Q: The target is a DUF3006 domain-containing protein from Bacillota. Its sequence, which may be one domain of the full protein, is: MGDLINYLYHDVIIIDTDNNEWHGHVALFDPSEDNDNGEDSIAIRTPQKKGVLIEFSESEIKSIKKD
The starting binder, an 80-residue minibinder, is: MTIKEIKEIIKNNTLEETKEILEKNGFKAKYIDVPDEKYGPSPAVQLTNKKLRLKIKLFIPEGRKKLVAHISQRPPQKNR

The two are predicted to dock like this:
């Protein structure tokens, strides 16, 4: 999986490690030094859950592609 | 503590007051710089709560008077 920062401000399809499929717009990127688990992370705005961004660390993403 | 309650706290308080309230409610705070699609990069307070799986970024964009917040949550995982 490439660097997550490259998806910032792009629409994406994410398959998480529970095999759930998420469609959204990457609104946030947090570098590993800002996260307690030491991983880069992104957060998406998605109609699948309104009112909050959904965050994924590198290890929580099985696959990600631009949509 | 719920996302609705957090949003009410943010609406009614300053950045430092919101930080203090959330710290008393199990959030851990650190100062970071965040890029923002709408407002550009800003210094911010990041507040995390592992039990609630929440991350909140609080900042006041340059030239603005109002506190902006980004609230994100990790989905629940089978192997938590």
């Amino acid at each position: 999986m490439g660097d997550l920062i490259n998806y910032l401000y792009h629409d994406v399809i994410i398959i998480d490690t529970d095999n759930n499929e998420w469609h959204g717009h990457v609104a946030l990127f947090d570098p590993s030094e800002d996260n307690d688990n030491g991983e880069d992370s992104i957060a998406i705005r998605t109609p699948q859950k309104k009112g909050v961004l959904i965050e994924f660390s590198e290890s929580e993403i099985k696959s990600i592609k631009k949509d | 503590m719920t996302i609705k309650e957090i949003k009410e706290i943010i609406k009614n308080n300053t950045l430092e007051e919101t930080k203090e309230i959330l710290e008393k409610n199990g959030f851990k705070a650190k100062y970071i710089d965040v890029p923002d699609e709408k407002y550009g990069p800003s210094p911010a307070v990041q507040l995390t709560n592992k039990k609630l799986r929440l991350k909140i970024k609080l900042f006041i964009p340059e030239g603005r008077k109002k506190l902006v917040a980004h609230i994100s949550q990790r989905p629940p995982q089978k192997n938590r």
Structures and binding effects alike are computed from models here, and no experiment has tested them. Good or bad for binding: I32Y/Q73E?

A: Bad, by prediction; the starting sequence stays the working design. On the binder's first strand, I32 touches the target's D34 only lightly, and Y32 keeps no lasting contact. On its fourth strand, Q73 hydrogen-bonds the target's K49, while E73 forms a salt bridge with K49 and also lies against V52 and I54. Position 73 seems to gain, so the contacts don't explain the drop.

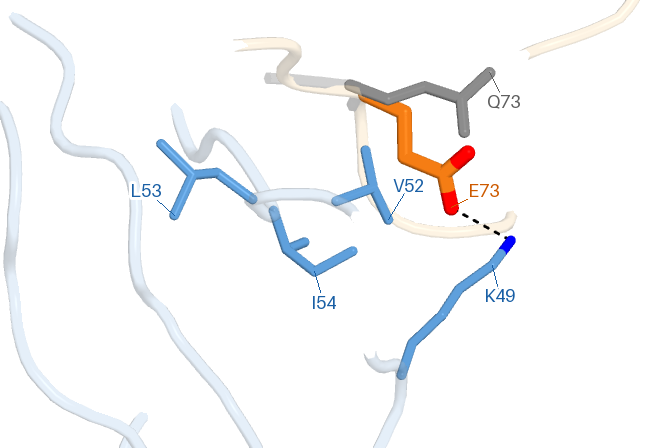
Close-up of Q73E with the target's K49, V52, L53 and I54; the old side chain is gray, the new one orange and the target's residues blue. These views use one predicted model apiece and draw its polar contacts as dashes; the text counts only contacts that most of the models share.

Q: Would R74H/P75F be a step backward for this binder?

A: Yes, binding is predicted to worsen, so neither edit is kept. Both residues sit in the loop after the fourth strand. R74 forms a salt bridge with the target's E60 and rests against E55; H74 keeps only E60, through a hydrogen bond and packing. P75 covers W22 and I54, whereas F75 makes slight contact with W22 and E55. Histidine is mostly uncharged at neutral pH, which may make it a weaker partner for glutamate, but the two edits can't be separated.

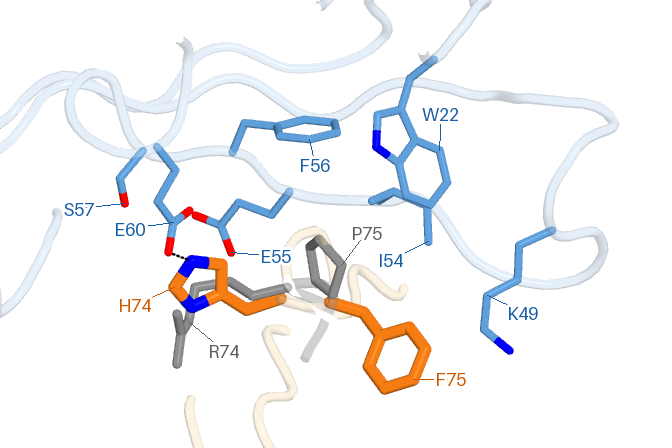
Close-up of P75F and R74H with the target's W22, K49, I54, E55, F56, S57 and E60.

Q: In which direction does Q77N/K78Y push binding?

A: Downward, the model predicts, and the working design is unchanged. These residues are near the binder's C-terminal end. Q77 has only slight contact with the target's T17, D18 and E60, and N77 keeps a trace of D18. K78 lies against D18 and hydrogen-bonds it through its backbone; Y78 has no lasting contact. Tyrosine brings no positive charge to an acidic neighbour, a plausible part of the loss.

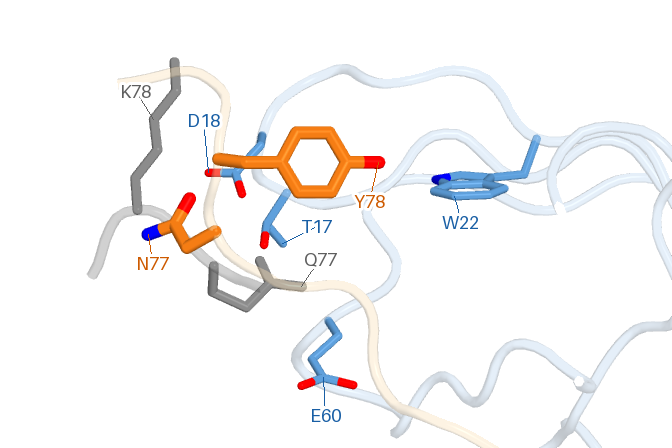
Close-up of Q77N and K78Y with the target's T17, D18, W22 and E60.

Q: State whether I3V/K57R is favourable or unfavourable for binding.

A: Unfavourable, and strongly so in the prediction; both edits are dropped. I3, on the first helix, rests against the target's V52, while the smaller V3 only grazes G51. On the third strand, R57 keeps K57's salt bridge with D30. Elsewhere, the binder's Q46 loses its bond to the backbone of D34, and K55 no longer packs against E55. Valine's shorter reach may contribute, but it hardly accounts for so large a fall.

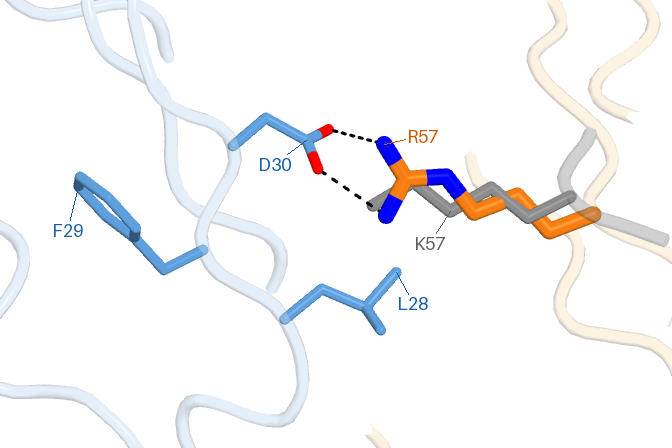
Close-up of K57R with the target's L28, F29 and D30.

Q: Assume K55S/R74N were introduced. Is binding to the target predicted to drop?

A: Yes, predicted to drop, by a wide margin, and the working design stands. On the third strand, K55 forms salt bridges with the target's D30 and E55 and hydrogen-bonds N35. R74 pairs with E60 and lies against E55. The variant's modelled placement is too uncertain for its new contacts to be read. Both edits remove a positive charge facing acidic residues, which probably matters, though their shares can't be told apart.

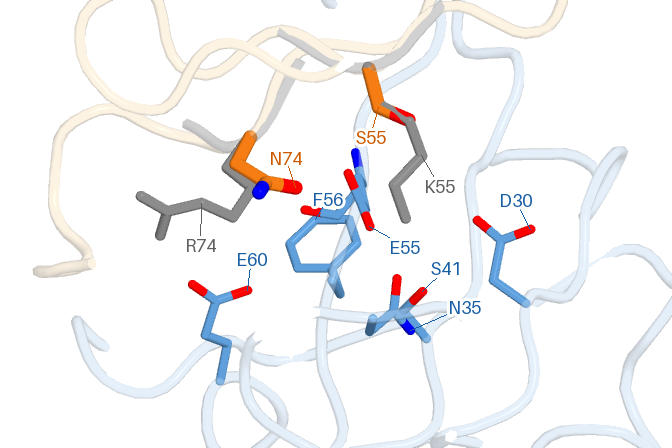
Close-up of K55S and R74N, the variant laid onto the earlier design's pose, with the target's D30, N35, S41, E55, F56 and E60.

Q: Good or bad for binding: E37L/K57F?

A: Bad, the model predicts, so both original residues remain. E37 is in a loop after the first strand, where it packs against the target's Y9, hydrogen-bonds it through its backbone, and also hydrogen-bonds H25. L37 holds none of this. F57 likewise loses K57's salt bridge with D30. The binder's K30 picks up a salt bridge with the target's D36, evidently not enough to compensate. Replacing two charged side chains with greasy ones likely costs polar partners here.

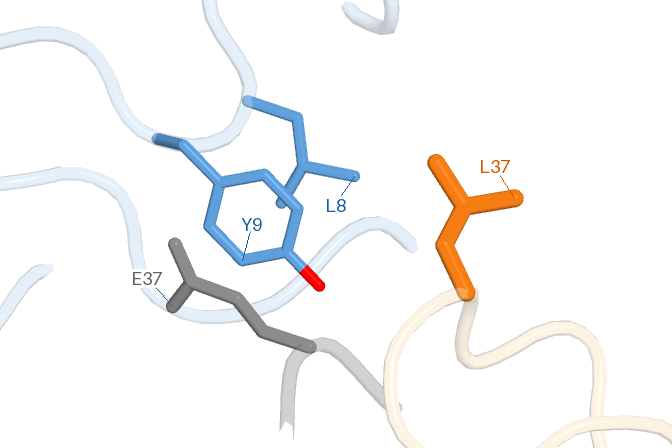
Close-up of E37L, the old binder laid onto the new pose, with the target's L8 and Y9.

Q: Would Q46N/K55Y be a step backward for this binder?

A: Yes, binding is predicted to worsen greatly, and neither edit is carried forward. Q46, on the second strand, hydrogen-bonds the backbone of the target's D34. K55 serves D30, E55 and N35, as before. The model doesn't place this variant reliably, so what N46 and Y55 touch is unknown. Tyrosine has no positive charge to offer D30 and E55, a likely cost, while asparagine's shorter side chain may also matter.

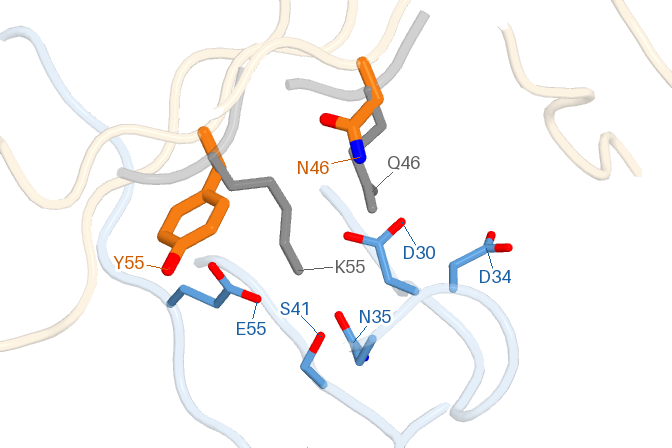
Close-up of K55Y and Q46N with the target's D30, D34, N35, S41 and E55.

Q: In which direction does K28L/S72R push binding?

A: Sharply downward, by prediction; the starting sequence is still the working design. K28, on the first strand, forms a salt bridge with the target's D36, which leucine cannot make. S72, on the fourth strand, sits against L53, and arginine puts a much bulkier, charged side chain there. Crowding is a reasonable suspicion, but this variant's pose is also too uncertain to show it, or to divide the blame.

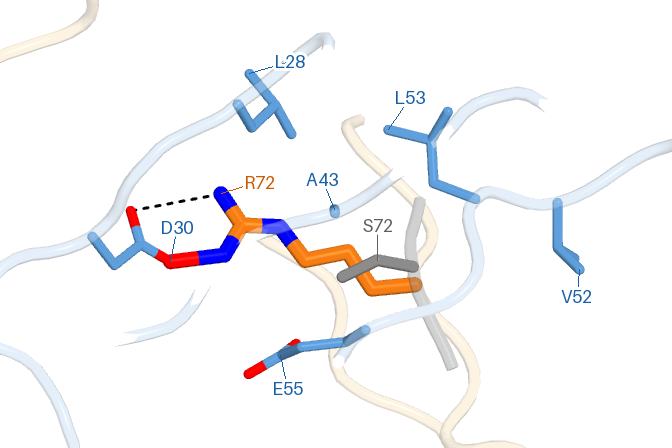
Close-up of S72R with the target's L28, D30, A43, V52, L53 and E55.

Q: State whether K30R/R74K is favourable or unfavourable for binding.

A: Favourable, in the prediction, and both edits enter the working design. On the first strand, K30 bonds to the backbone of the target's E33. R30 does that and adds the backbone of D34, packing on D34 and a salt bridge with D36. K74 keeps the salt bridge with E60 and the contact with E55, and adds a hydrogen bond to S57. Positive charge is preserved at both sites, in keeping with the acidic surroundings. Which edit helps more is open.

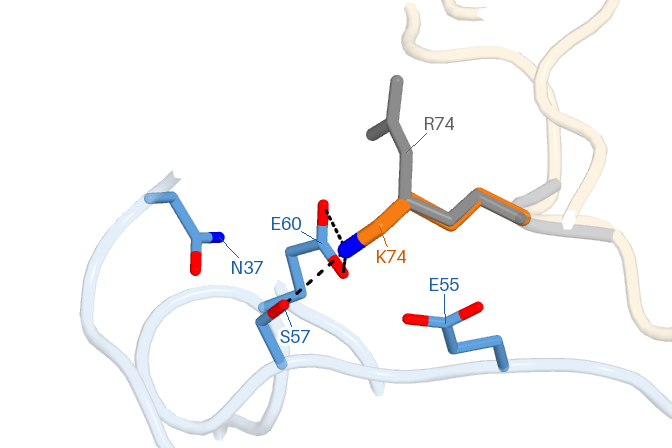
Close-up of R74K with the target's N37, E55, S57 and E60.

Q: Assume V34M/Q73E were introduced into that new working design. Is binding to the target predicted to drop?

A: No, it's predicted to rise, and both edits are kept. V34, on the first strand, has no lasting contact; M34 lightly touches the target's L28. E73 again gains the salt bridge with K49 and packing on V52 and I54, while its backbone bonds to L53 and E55 persist. Opposite charges make E73 a sensible partner for K49. Since the same edit sat in a losing pair earlier, on a different background, its own effect remains uncertain.

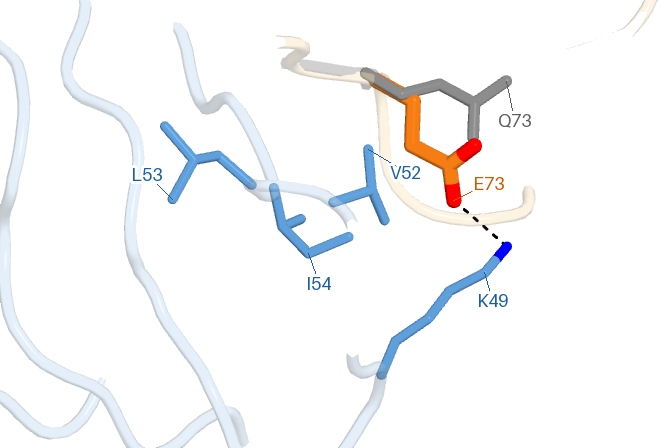
Close-up of Q73E with the target's K49, V52, L53 and I54.

Q: Good or bad for binding: S72Y/K78R?

A: Bad, and by a large predicted margin; S72 and K78 stay. Y72 actually touches more of the target than serine does, reaching L28, A43, L53 and E55. R78 keeps a backbone bond to D18 but loses the packing and the bond to D18's backbone. Meanwhile the binder's K28 and R30 lose their salt bridges with the target's D36. The large tyrosine may disturb the fit along the strand, so more contact at one site need not mean better binding.

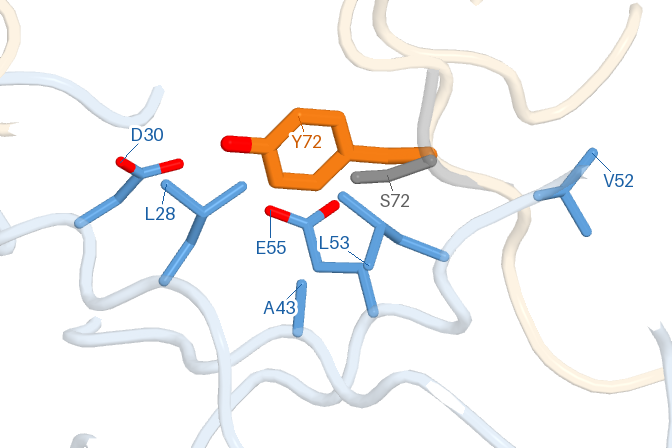
Close-up of S72Y with the target's L28, D30, A43, V52, L53 and E55.

Q: Would R30Y/D36Y, both on the binder, be a step backward?

A: Yes, binding is predicted to worsen greatly, so the working design keeps R30 and its own D36. Y30 retains just a hydrogen bond to the target's D36, losing the salt bridge and the contacts with E33 and D34. The binder's D36 only brushes the target's Y9, and Y36 has no lasting contact. Next door, E37 loses its hold on Y9 and H25. Tyrosine's lack of positive charge likely hurts at position 30, but the edit at 36 may share the blame.

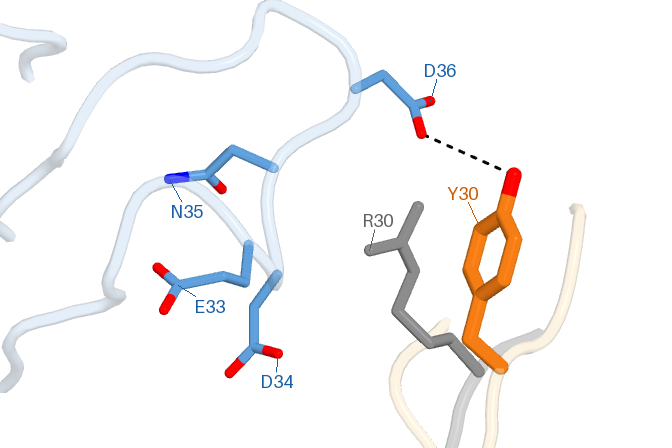
Close-up of R30Y with the target's E33, D34, N35 and D36.

Q: In which direction does R30Q/K74R push binding?

A: Nowhere, as far as the model can tell; it stays about level, and the working design is retained. Q30 keeps only slight contact with the target's D34, giving up the salt bridge with D36. R74 still pairs with E60 and bonds S57, though it loses K74's links to E55. Lysine and arginine share a positive charge, which may be why position 74 accepts either. The lost contacts at 30 carry no visible net penalty in this pair.

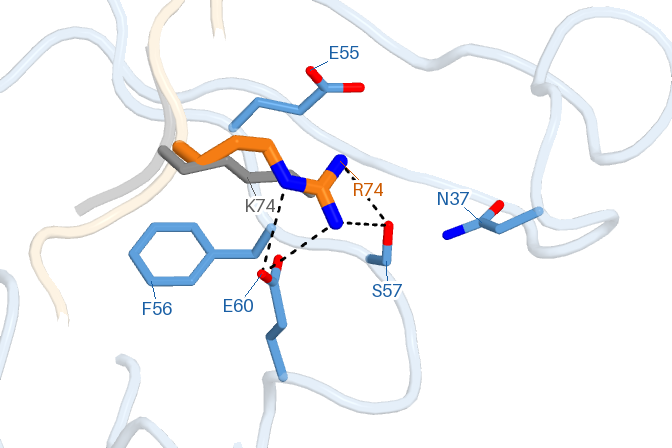
Close-up of K74R with the target's N37, E55, F56, S57 and E60.

Q: State whether E37I/K78Y is favourable or unfavourable for binding.

A: Unfavourable, with a large predicted loss, and neither edit is kept. I37 still rests against the target's Y9 but loses H25, both the packing and the hydrogen bond. Y78 moves its contact to N20 and gives up D18. Isoleucine cannot hydrogen-bond through its side chain, so the polar link to H25 has no replacement. Both positions lose something, and the pair doesn't say which matters more.

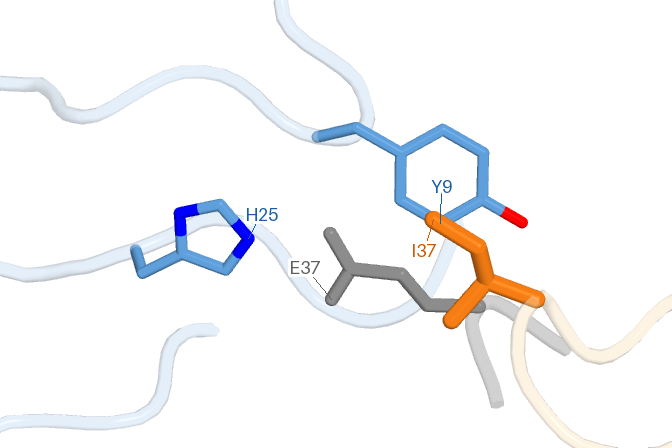
Close-up of E37I with the target's Y9 and H25.

Q: Assume P35Y/H70R were introduced. Is binding to the target predicted to drop?

A: No, it's predicted to rise, and both edits join the working design. P35, at the end of the first strand, makes slight contact with the target's L8 and Y9; Y35 settles against Y9, a plausible pairing of two aromatic rings. On the fourth strand, H70 packs against L28, while R70 lies near R45, which has the same charge. The contacts therefore favour Y35 as the source of the gain, but the pair doesn't prove it.

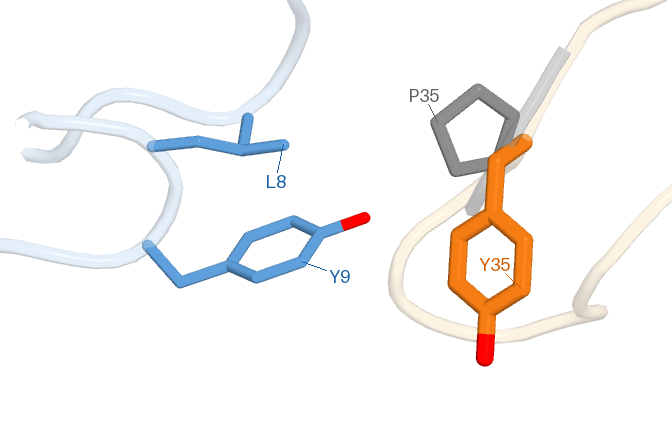
Close-up of P35Y with the target's L8 and Y9.

Q: Good or bad for binding: E37P/K55I?

A: Bad, and heavily so in the prediction; E37 and K55 remain. P37 touches the target's Y9 and A27 but loses H25. I55 still lies against E55, yet the salt bridges with D30 and E55 and the bond to N35 are gone. The binder's K74 also loses its packing on E55 and E60. An uncharged, greasy side chain at 55 leaves acidic residues without their partner, probably a substantial cost.

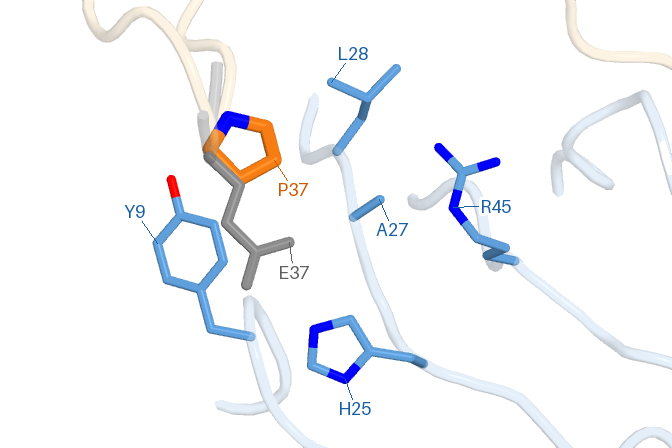
Close-up of E37P with the target's Y9, H25, A27, L28 and R45.

Q: Would I32Q/E73K be a step backward for this binder?

A: No, more like standing still, by prediction, so the working design is unchanged. I32 now packs against the target's D34, and Q32 touches it only slightly. K73 loses the salt bridge with K49 and the packing around it, as expected for two like charges, but keeps its backbone bonds to L53 and E55. The binder's R30 swaps its salt bridge from D36 to D34. Those surviving backbone bonds may help position 73 tolerate the change.

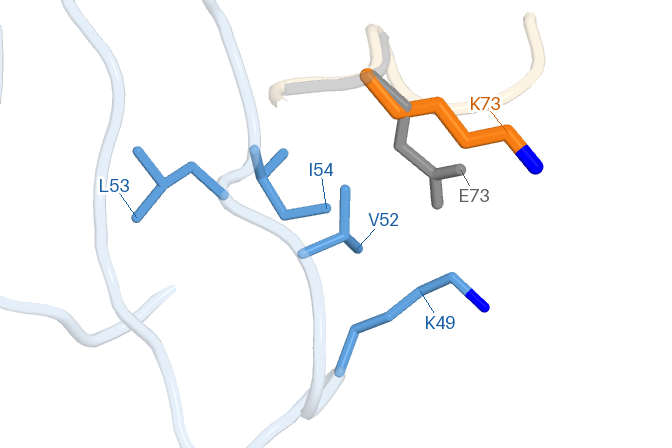
Close-up of E73K with the target's K49, V52, L53 and I54.

Q: In which direction does R30K/P75M push binding?

A: Nowhere; it's predicted to stay about level, and neither edit is adopted. K30 returns to a single bond with the backbone of the target's E33. P75 covers W22, I54 and F56, while M75 shifts to D16, F56 and E60 and gains a backbone bond with E55. The neighbouring E73 loses its packing on K49, V52 and I54. Methionine is flexible and greasy enough to find other contacts, which may offset those losses.

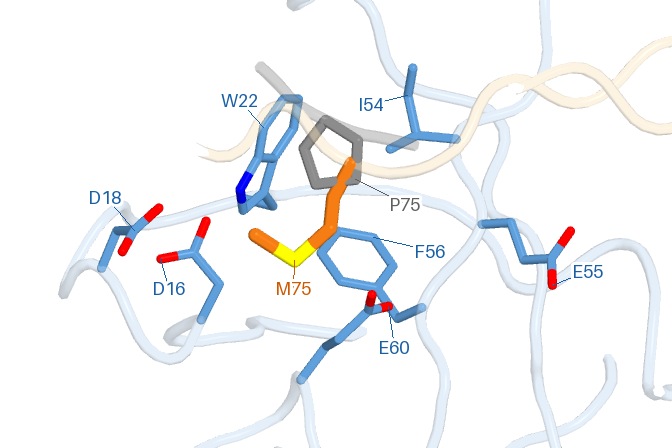
Close-up of P75M with the target's D16, D18, W22, I54, E55, F56 and E60.

Q: State whether K28A/I71L is favourable or unfavourable for binding.

A: Neither; it looks neutral in the prediction, and the working design is kept. A28 loses the salt bridge with the target's D36. L71, on the fourth strand, loses packing on V52 but keeps the backbone bonding with L53. The binder's K50 gains contact with D36, perhaps partly filling in for K28, since both are lysines.

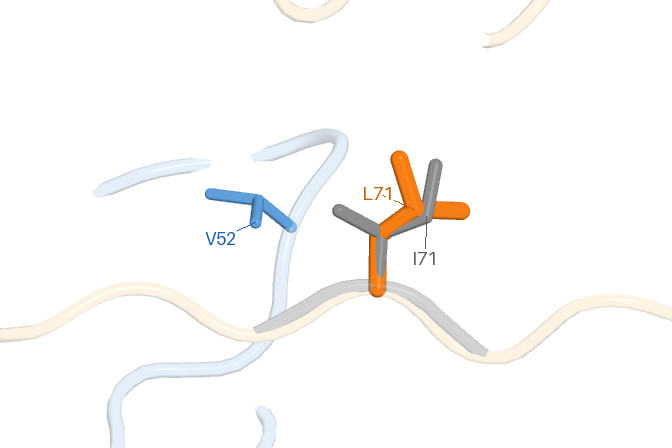
Close-up of I71L with the target's V52.

Q: Which design stands best overall, then?

A: The one carrying K30R, R74K, V34M, Q73E, P35Y and H70R. It is predicted to bind far better than the starting design, and its modelled interface is confident. Its sequence is: MTIKEIKEIIKNNTLEETKEILEKNGFKARYIDMYDEKYGPSPAVQLTNKKLRLKIKLFIPEGRKKLVARISEKPPQKNR

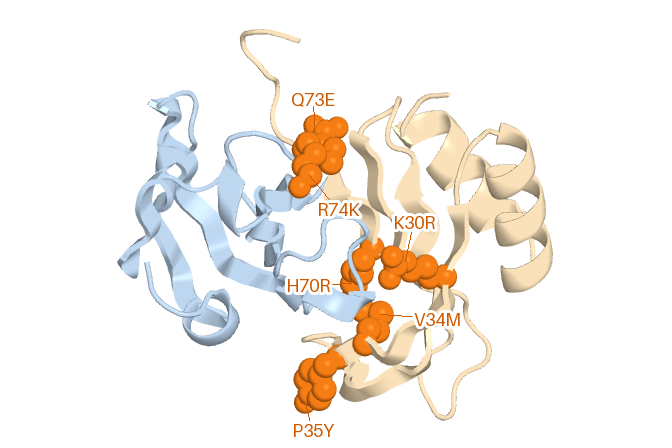
The whole final complex, with the target pale blue, the binder pale orange and the side chains that differ from the start shown as orange spheres.

Q: What does this target want from a binder?

A: The predictions favor positive charge facing its acidic patches. K55 is the clearest case: serine, tyrosine and isoleucine there all came with large predicted losses, though always beside another edit. At 74, lysine or arginine suits the target's E55 and E60, while histidine and asparagine appeared in losing pairs. K78 beside D18 is also worth keeping, with the same caution.

E37 is best left as a polar, acidic residue that can reach H25 and Y9; leucine, isoleucine and proline all featured in losing variants. At 72, a small side chain against L53 looks safest, since arginine and tyrosine both accompanied steep drops. An aromatic residue at 35, against Y9, is a promising addition.

Other positions appear more forgiving. Position 30 accepts arginine, lysine or glutamine in level pairs, position 73 takes glutamate or lysine, and P75 can give way to methionine, though phenylalanine sat in a losing pair. K28 can become alanine without a predicted penalty when paired with I71L, so its salt bridge is not clearly essential.

What to avoid, then, is stripping charge from 55 or 74, putting greasy residues at 37, or forcing bulk in at 72. Because every variant joined two edits, testing them singly would be the way to settle which residue does what.